# Refining a nanobody against a STAS/SEC14 domain-containing protein

The starting design is a nanobody seated against a helical face of its target, a STAS/SEC14 domain-containing protein from Pseudomonadota.

Target: MDYQLTLVEKPGYLHAIATGSNSRETVALYLMQGLKECEARGCRRVLIESRLEGPRLPPWDTFEIASWHARLDQGIFDAIAYVDAKAPADMLDFVENVTSSRGLPLRVFPSAAAAEQWLASTLDEANAPPAMTGQNA

Starting nanobody: EVQLVESGGGLVQAGGSLRLFCAASGFTVRNYHVAWLRQAPGKRREWVALILLNGRTYYADSVKDRFTISRDNAKNTVSLQMNSLKPEDTAIYFCARESPGEGFLWGQGTQVTVSS

A model of the two together, with the target as the first chain:
């Protein structure tokens, strides 16, 4: 395996940190592993942090992976924060627009600190009155 | 039947313009992400432009400021305006519809040839 996924349980969310080599294969694998780990733990709030080394994926590969997960992750999460400090801002914006236009509750951030602030700010929304049955987007 | 059909390809001199059309049938184009890709002989298929269902557009660096993707919901088409064409733009151009979890629906392609 050319990657490792480290999981840190935090108050109110799971922090998943990917290390190793950045490639189409490793990105697809770590994202799938992260989804399975969140499902197994019943965790609906996640911070996904890529610390993978190497060039970021071409836009089409990025689109395919983001589009695939926009379907697979439906109904599983209340909030997804995605961090990749090595990614250009326009790539992060692209990922967010691809996923969120399909209703995935995903925001992108240039740093883990910014992502954690956003996750903390959405906890009051997660405790909102139960007027909306079955919707999290 | 669900399908995409490309048209508008042809032979054009360098510096010229072409407009490609991608006609969708069996589904509403506005509800999907739609892309243009191209494949030159002996090369891998490469992405050219993308329009998201929310209307945002993205372009490969090699075509930025020369190509424009747009959507006509009334005609159920996506188009690609190609200006300042170069010989390296010579390729078969395909449109593709995103099908989350099922891969992509592809058209058969339209040939664009740019002569020097």
């Amino acid at each position: 395996m050319d990657y490792q996924l480290t999981l840190v349980e935090k108050p109110g969310y799971l922090h998943a940190i990917a290390t190793g080599s950045n490639s189409r294969e490793t990105v697809a694998l770590y994202l799938m592993q992260g989804l399975k780990e969140c499902e197994a733990r019943g965790c609906r709030r996640v911070l996904i942090e890529s610390r993978l080394e190497g060039p970021r994926l071409p836009p089409w590969d990025t689109f395919e992976i983001a589009s695939w997960h926009a379907r697979l992750d439906q109904g599983i999460f209340d909030a997804i924060a995605y961090v990749d400090a090595k990614a250009p801002a326009d790539m992060l914006d692209f990922v967010e627009n691809v996923t969120s236009s399909r209703g995935l509750p995903l925001r992108v951030f240039p740093s883990a600190a910014a992502a954690e602030q956003w996750l903390a700010s959405t906890l009051d929304e997660a405790n909102a009155p139960p007027a909306m049955t079955g919707q999290n987007a | 039947e669900v399908q995409l059909v490309e048209s508008g390809g042809g032979l054009v001199q360098a510096g010229g313009s072409l407009r490609l059309f991608c006609a969708a049938s069996g589904f509403t184009v506005r509800n999907y992400h739609v892309a243009w890709l191209r494949q030159a002989p002996g090369k891998r298929r490469e992405w050219v432009a993308l329009i998201l269902l929310n209307g945002r557009t993205y372009y490969a660096d090699s075509v930025k400021d020369r190509f424009t993707i747009s959507r006509d919901n009334a005609k159920n088409t996506v188009s690609l305006q190609m200006n300042s064409l170069k010989p390296e733009d010579t390729a078969i151009y395909f449109c593709a519809r995103e099908s989350p979890g099922e891969g992509f629906l592809w058209g058969q392609g339209t040939q664009v040839t740019v002569s020097s």

Numbering is sequential along each chain, with no antibody scheme. All structures and binding changes here are computational predictions, not observations.

The nanobody's A35, L37, W47 and F104 gather around target W60, while its H33 and L50 meet target F63. CDR2 lies along the target helix bearing F94, N97 and V98, and E98 in CDR3 forms a salt bridge with target R102. Every swap is in the nanobody, and each mutant is compared with the working design, the best so far.

## 1. L50→V and R56→S

With L50→V and R56→S in CDR2, the mutant scores below the starting design. Valine retains leucine's contacts with target F63 and F94, but serine hardly reaches target N97, to which arginine hydrogen-bonds. That loss may be the cost, though the swaps are not separated.

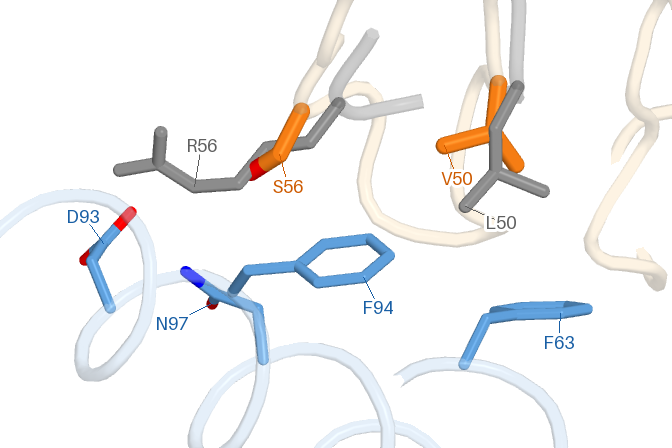
L50→V and R56→S near target F63, D93, F94 and N97, with old side chains gray, new ones orange and target residues blue. Only one of the repeated predictions is pictured each time, with dashes for its possible hydrogen bonds; the description keeps to bonds found in a majority of the models.

## 2. L50→N

L50→N alone increases predicted affinity and enters the working design. Asparagine still rests against target F63 and F94. Nearby, nanobody H33 gains a hydrogen bond to the backbone of target V98, and nanobody N54 gains one to target N97. The benefit may come from these neighbours settling differently.

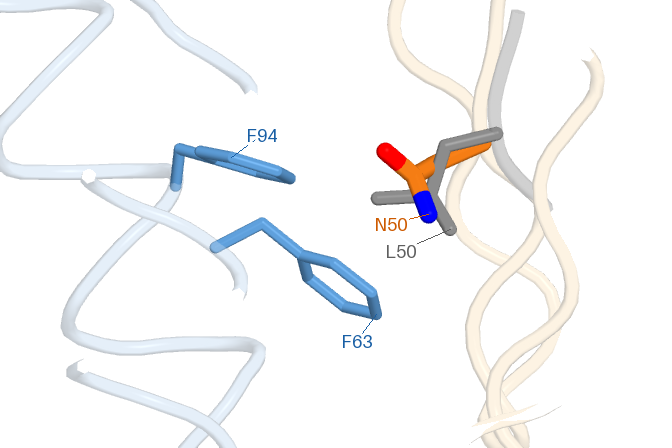
L50→N beside target F63 and F94.

## 3. A35→L and L52→H

Pairing A35→L in CDR1 with L52→H in CDR2 scores far below the working design. A35 normally touches target W60, and L52 meets target N97 and V98. The mutant cannot be placed reliably, so crowding by the new side chains is only a guess.

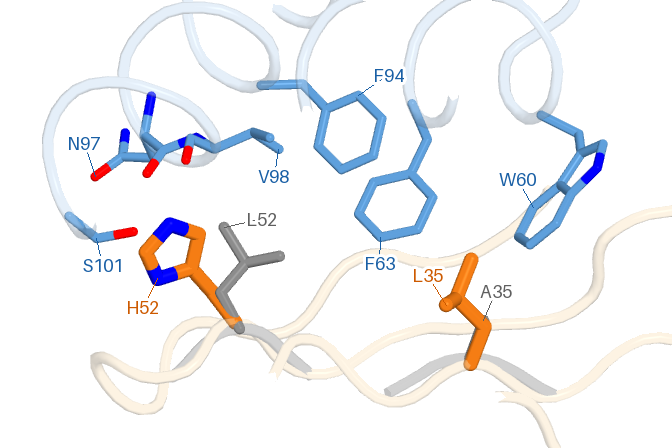
A35→L and L52→H overlaid on the earlier design's pose, near target W60, N97 and V98.

## 4. F104→L

The CDR3 swap F104→L sharply decreases predicted affinity. Phenylalanine spans target W60, F63 and E64, whereas leucine reaches only W60, and nanobody W47 loses its own contact with that tryptophan. Hydrophobicity alone seems insufficient without the ring's breadth.

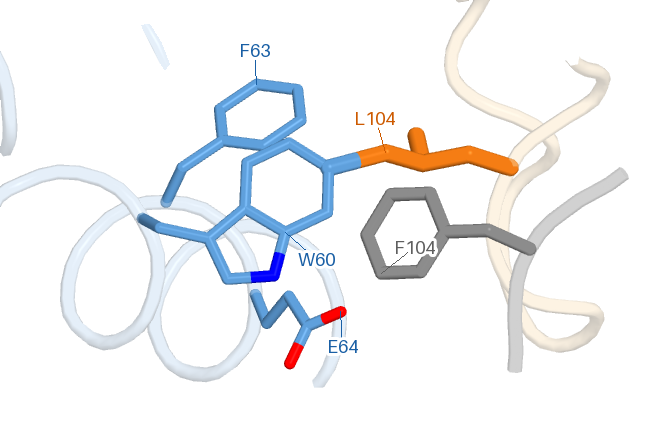
F104→L beside target W60, F63 and E64.

## 5. R56→G

After R56→G, the nanobody scores far below the working design. In that design, arginine forms a salt bridge with target D93 and a hydrogen bond to target N97. Glycine has no side chain to replace them and may also loosen CDR2.

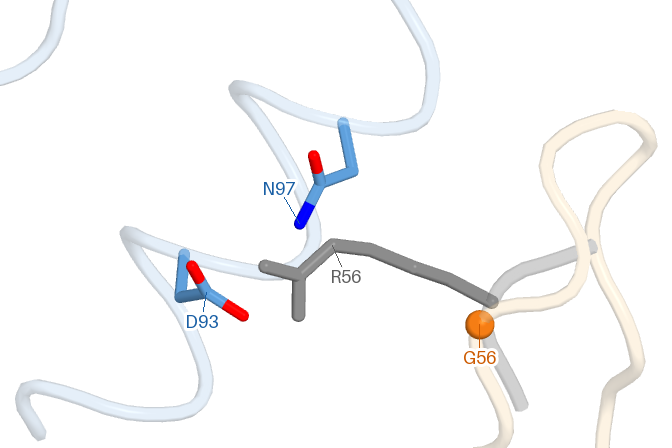
R56→G near target D93 and N97.

## 6. Y58→W

Y58→W in CDR2 brings a large decrease in predicted affinity. Tyrosine lies against target F94 and hydrogen-bonds to target D93 and N97. Tryptophan is bulkier and lacks the hydroxyl, a plausible problem, although the mutant's binding geometry is uncertain.

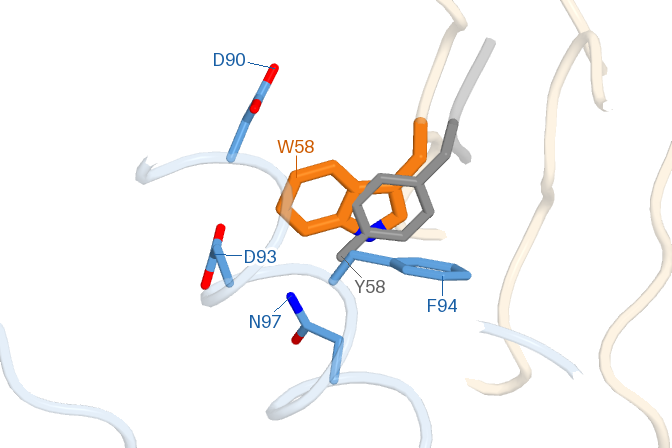
Y58→W among target D90, D93, F94 and N97.

## 7. Y58→W and E98→L

Combining Y58→W with E98→L in CDR3 also scores far below the working design. Uncharged leucine cannot make the salt bridges that glutamate now forms with target R71 and R102. No dependable structure emerges, and since Y58→W is damaging alone, leucine's share is unknown.

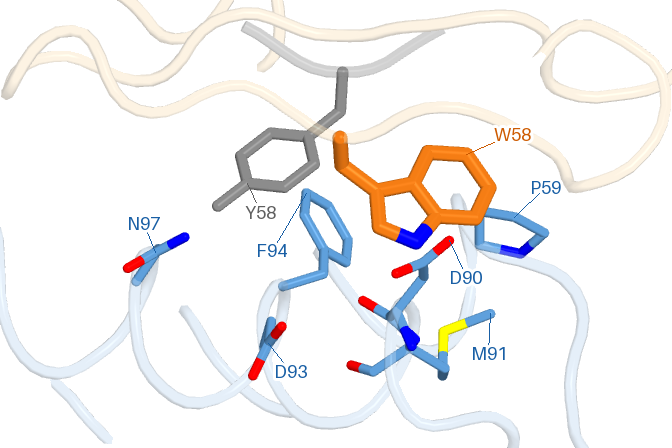
Y58→W in the double mutant, near target P59, D93, F94 and N97.

## 8. R56→K and P100→D

With R56→K in CDR2 and P100→D in CDR3, predicted affinity increases, and both swaps are kept. Lysine preserves the salt bridge to target D93 but gives up target N97. Aspartate only grazes target R71, replacing a backbone hydrogen bond. The contacts do not explain the gain, though a negative charge near that arginine could help.

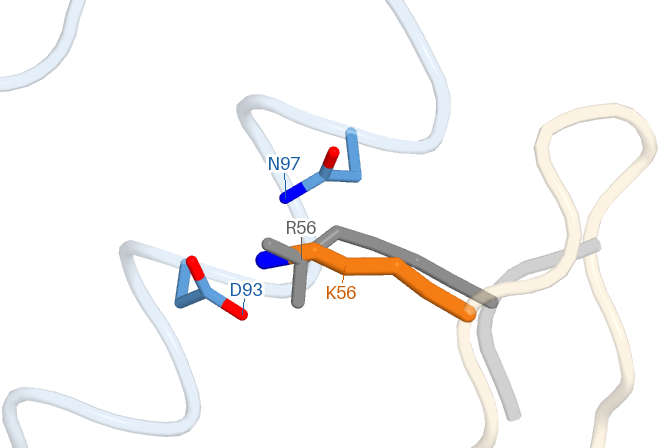
R56→K beside target D93 and N97.

## 9. N54→G and K56→R

The CDR2 pair N54→G and K56→R scores below the new working design. Glycine gives up asparagine's hydrogen bond to target N97 and its contact with target S101. Arginine bonds to N97 but lacks lysine's salt bridge to target D93. Either swap could be responsible.

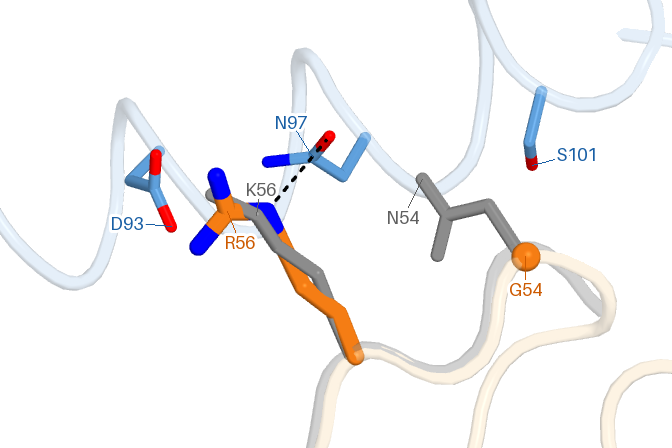
N54→G and K56→R near target D93, N97 and S101.

## 10. L53→A and F104→W

Together, L53→A in CDR2 and F104→W in CDR3 greatly decrease predicted affinity. Alanine loses leucine's hold on target S101 and R102. Tryptophan keeps phenylalanine's partners, reaches target S67 and hydrogen-bonds to target E64. Suspicion falls on the alanine, but added contacts do not prove the larger ring harmless.

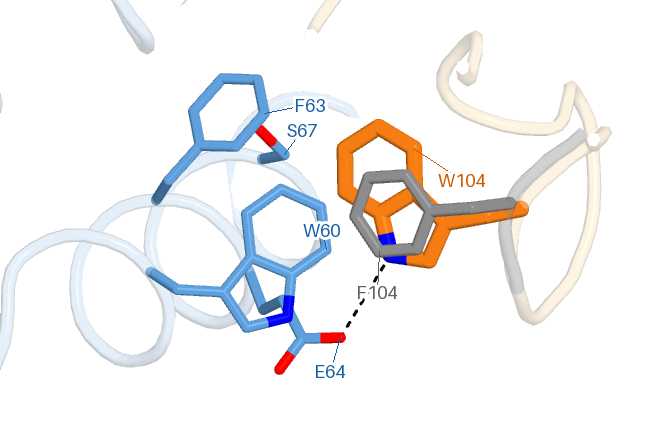
F104→W beside target W60, F63, E64 and S67.

## 11. H33→W

The CDR1 mutant H33→W scores far below the working design. Histidine fits against target F63 and V98 and hydrogen-bonds to the latter's backbone. Tryptophan may be too large for this spot, but there is no trustworthy placement to confirm it.

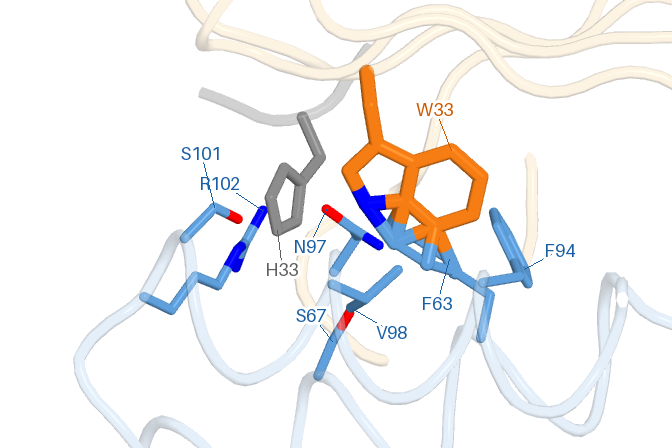
H33→W among target F63, F94, V98 and R102.

## 12. Y58→V and G101→W

When Y58→V accompanies G101→W in CDR3, predicted affinity decreases steeply. Valine still touches target F94 but cannot supply tyrosine's hydrogen bonds to target D93 and N97, and nanobody N54 loses its bond to N97 too. Nanobody position 101 merely brushes target W68 before and after, so the lost polar network is the likelier cause.

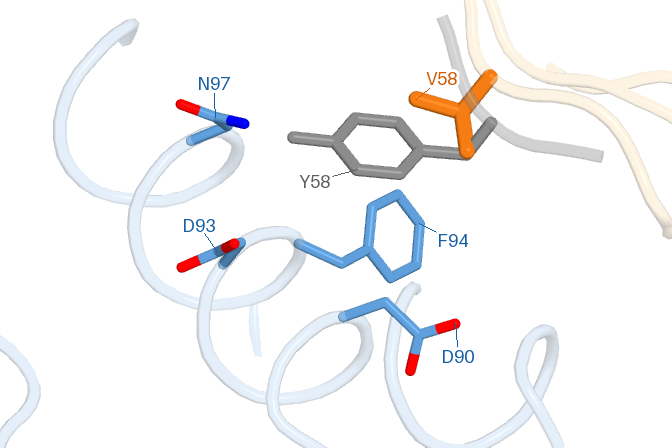
Y58→V near target D90, D93, F94 and N97.

## 13. E98→D and S99→P

The adjacent CDR3 swaps E98→D and S99→P score above the working design and are carried forward. The shorter aspartate keeps the salt bridge to target R102, drops that to target R71 and touches target F63. Where serine skims R71, proline rests against target W68. This packing, or a stiffer loop, may help, but neither swap is tested alone.

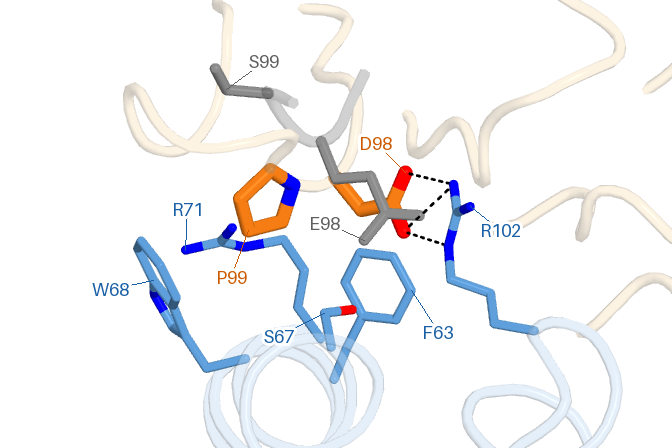
E98→D and S99→P near target F63, W68, R71 and R102.

## 14. G103→R

G103→R in CDR3 leaves predicted affinity essentially unchanged and is not adopted. Glycine is marginally in contact with target W68, and arginine finds no lasting partner, suggesting a peripheral position. Nanobody P99 slips off W68 at little apparent cost.

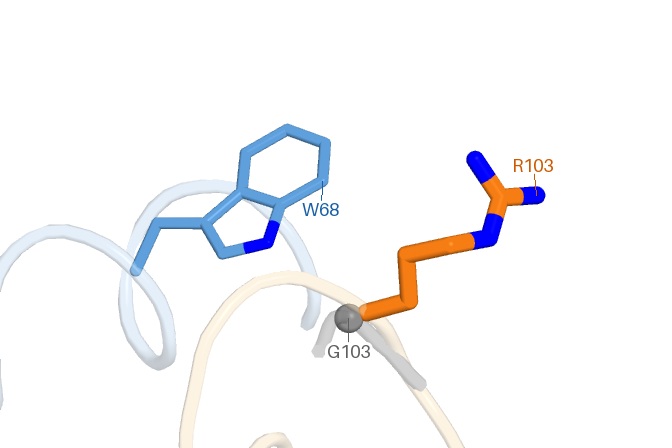
G103→R near target W68.

## 15. L53→E and D100→Y

A mutant carrying L53→E and D100→Y scores far below the working design. Glutamate largely loses leucine's packing against target S101 and R102, despite a charge that complements arginine. Tyrosine trades aspartate's glancing contact with target R71 for packing against R102. Lost nonpolar contact may matter, as in mutant 10, but so may removing the aspartate.

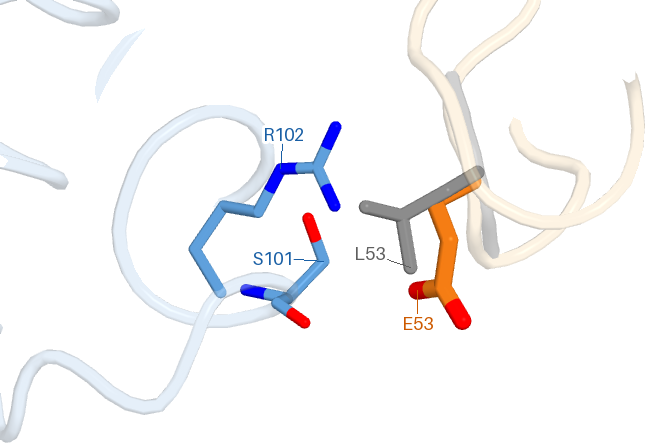
L53→E beside target S101 and R102.

## What the target wants

The best design is mutant 13, which carries L50→N, R56→K, E98→D, S99→P and P100→D. Its predicted affinity is far above the starting design's, and its interface is modelled with confidence.

Final nanobody: EVQLVESGGGLVQAGGSLRLFCAASGFTVRNYHVAWLRQAPGKRREWVANILLNGKTYYADSVKDRFTISRDNAKNTVSLQMNSLKPEDTAIYFCARDPDGEGFLWGQGTQVTVSS

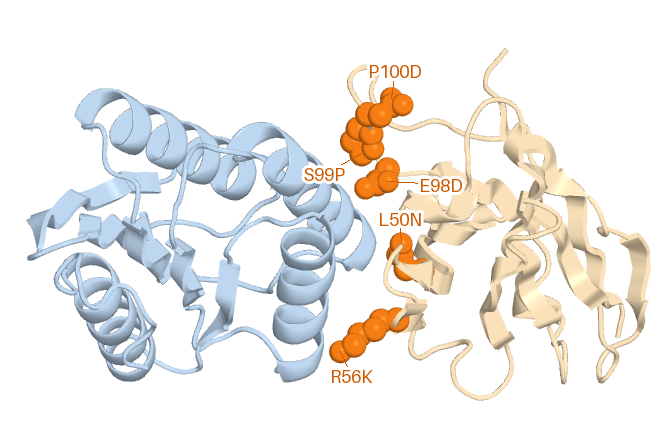
The final complex, with the target pale blue, the nanobody pale orange and side chains that differ from the start as orange spheres.

The predictions favor a nonpolar cradle for target W60, built from nanobody A35, L37, W47, W106 and an aromatic F104. Beside target F63, they favor the modestly sized, polar H33 and N50.

Along CDR2, they favor Y58, whose ring and hydroxyl suit target F94, D93 and N97, and a long, positive side chain at 56, although the final model shows K56 against target N97 without its salt bridge. Evidence from paired swaps alone supports keeping L52, L53 and N54, and giving CDR3 a proline at 99 between aspartates, with D98 bridging to target R102.

The predictions discourage tryptophan at nanobody positions 33 and 58, glycine at 56 and leucine at 104. They reward modest changes that preserve both close packing and the hydrogen bonds around it.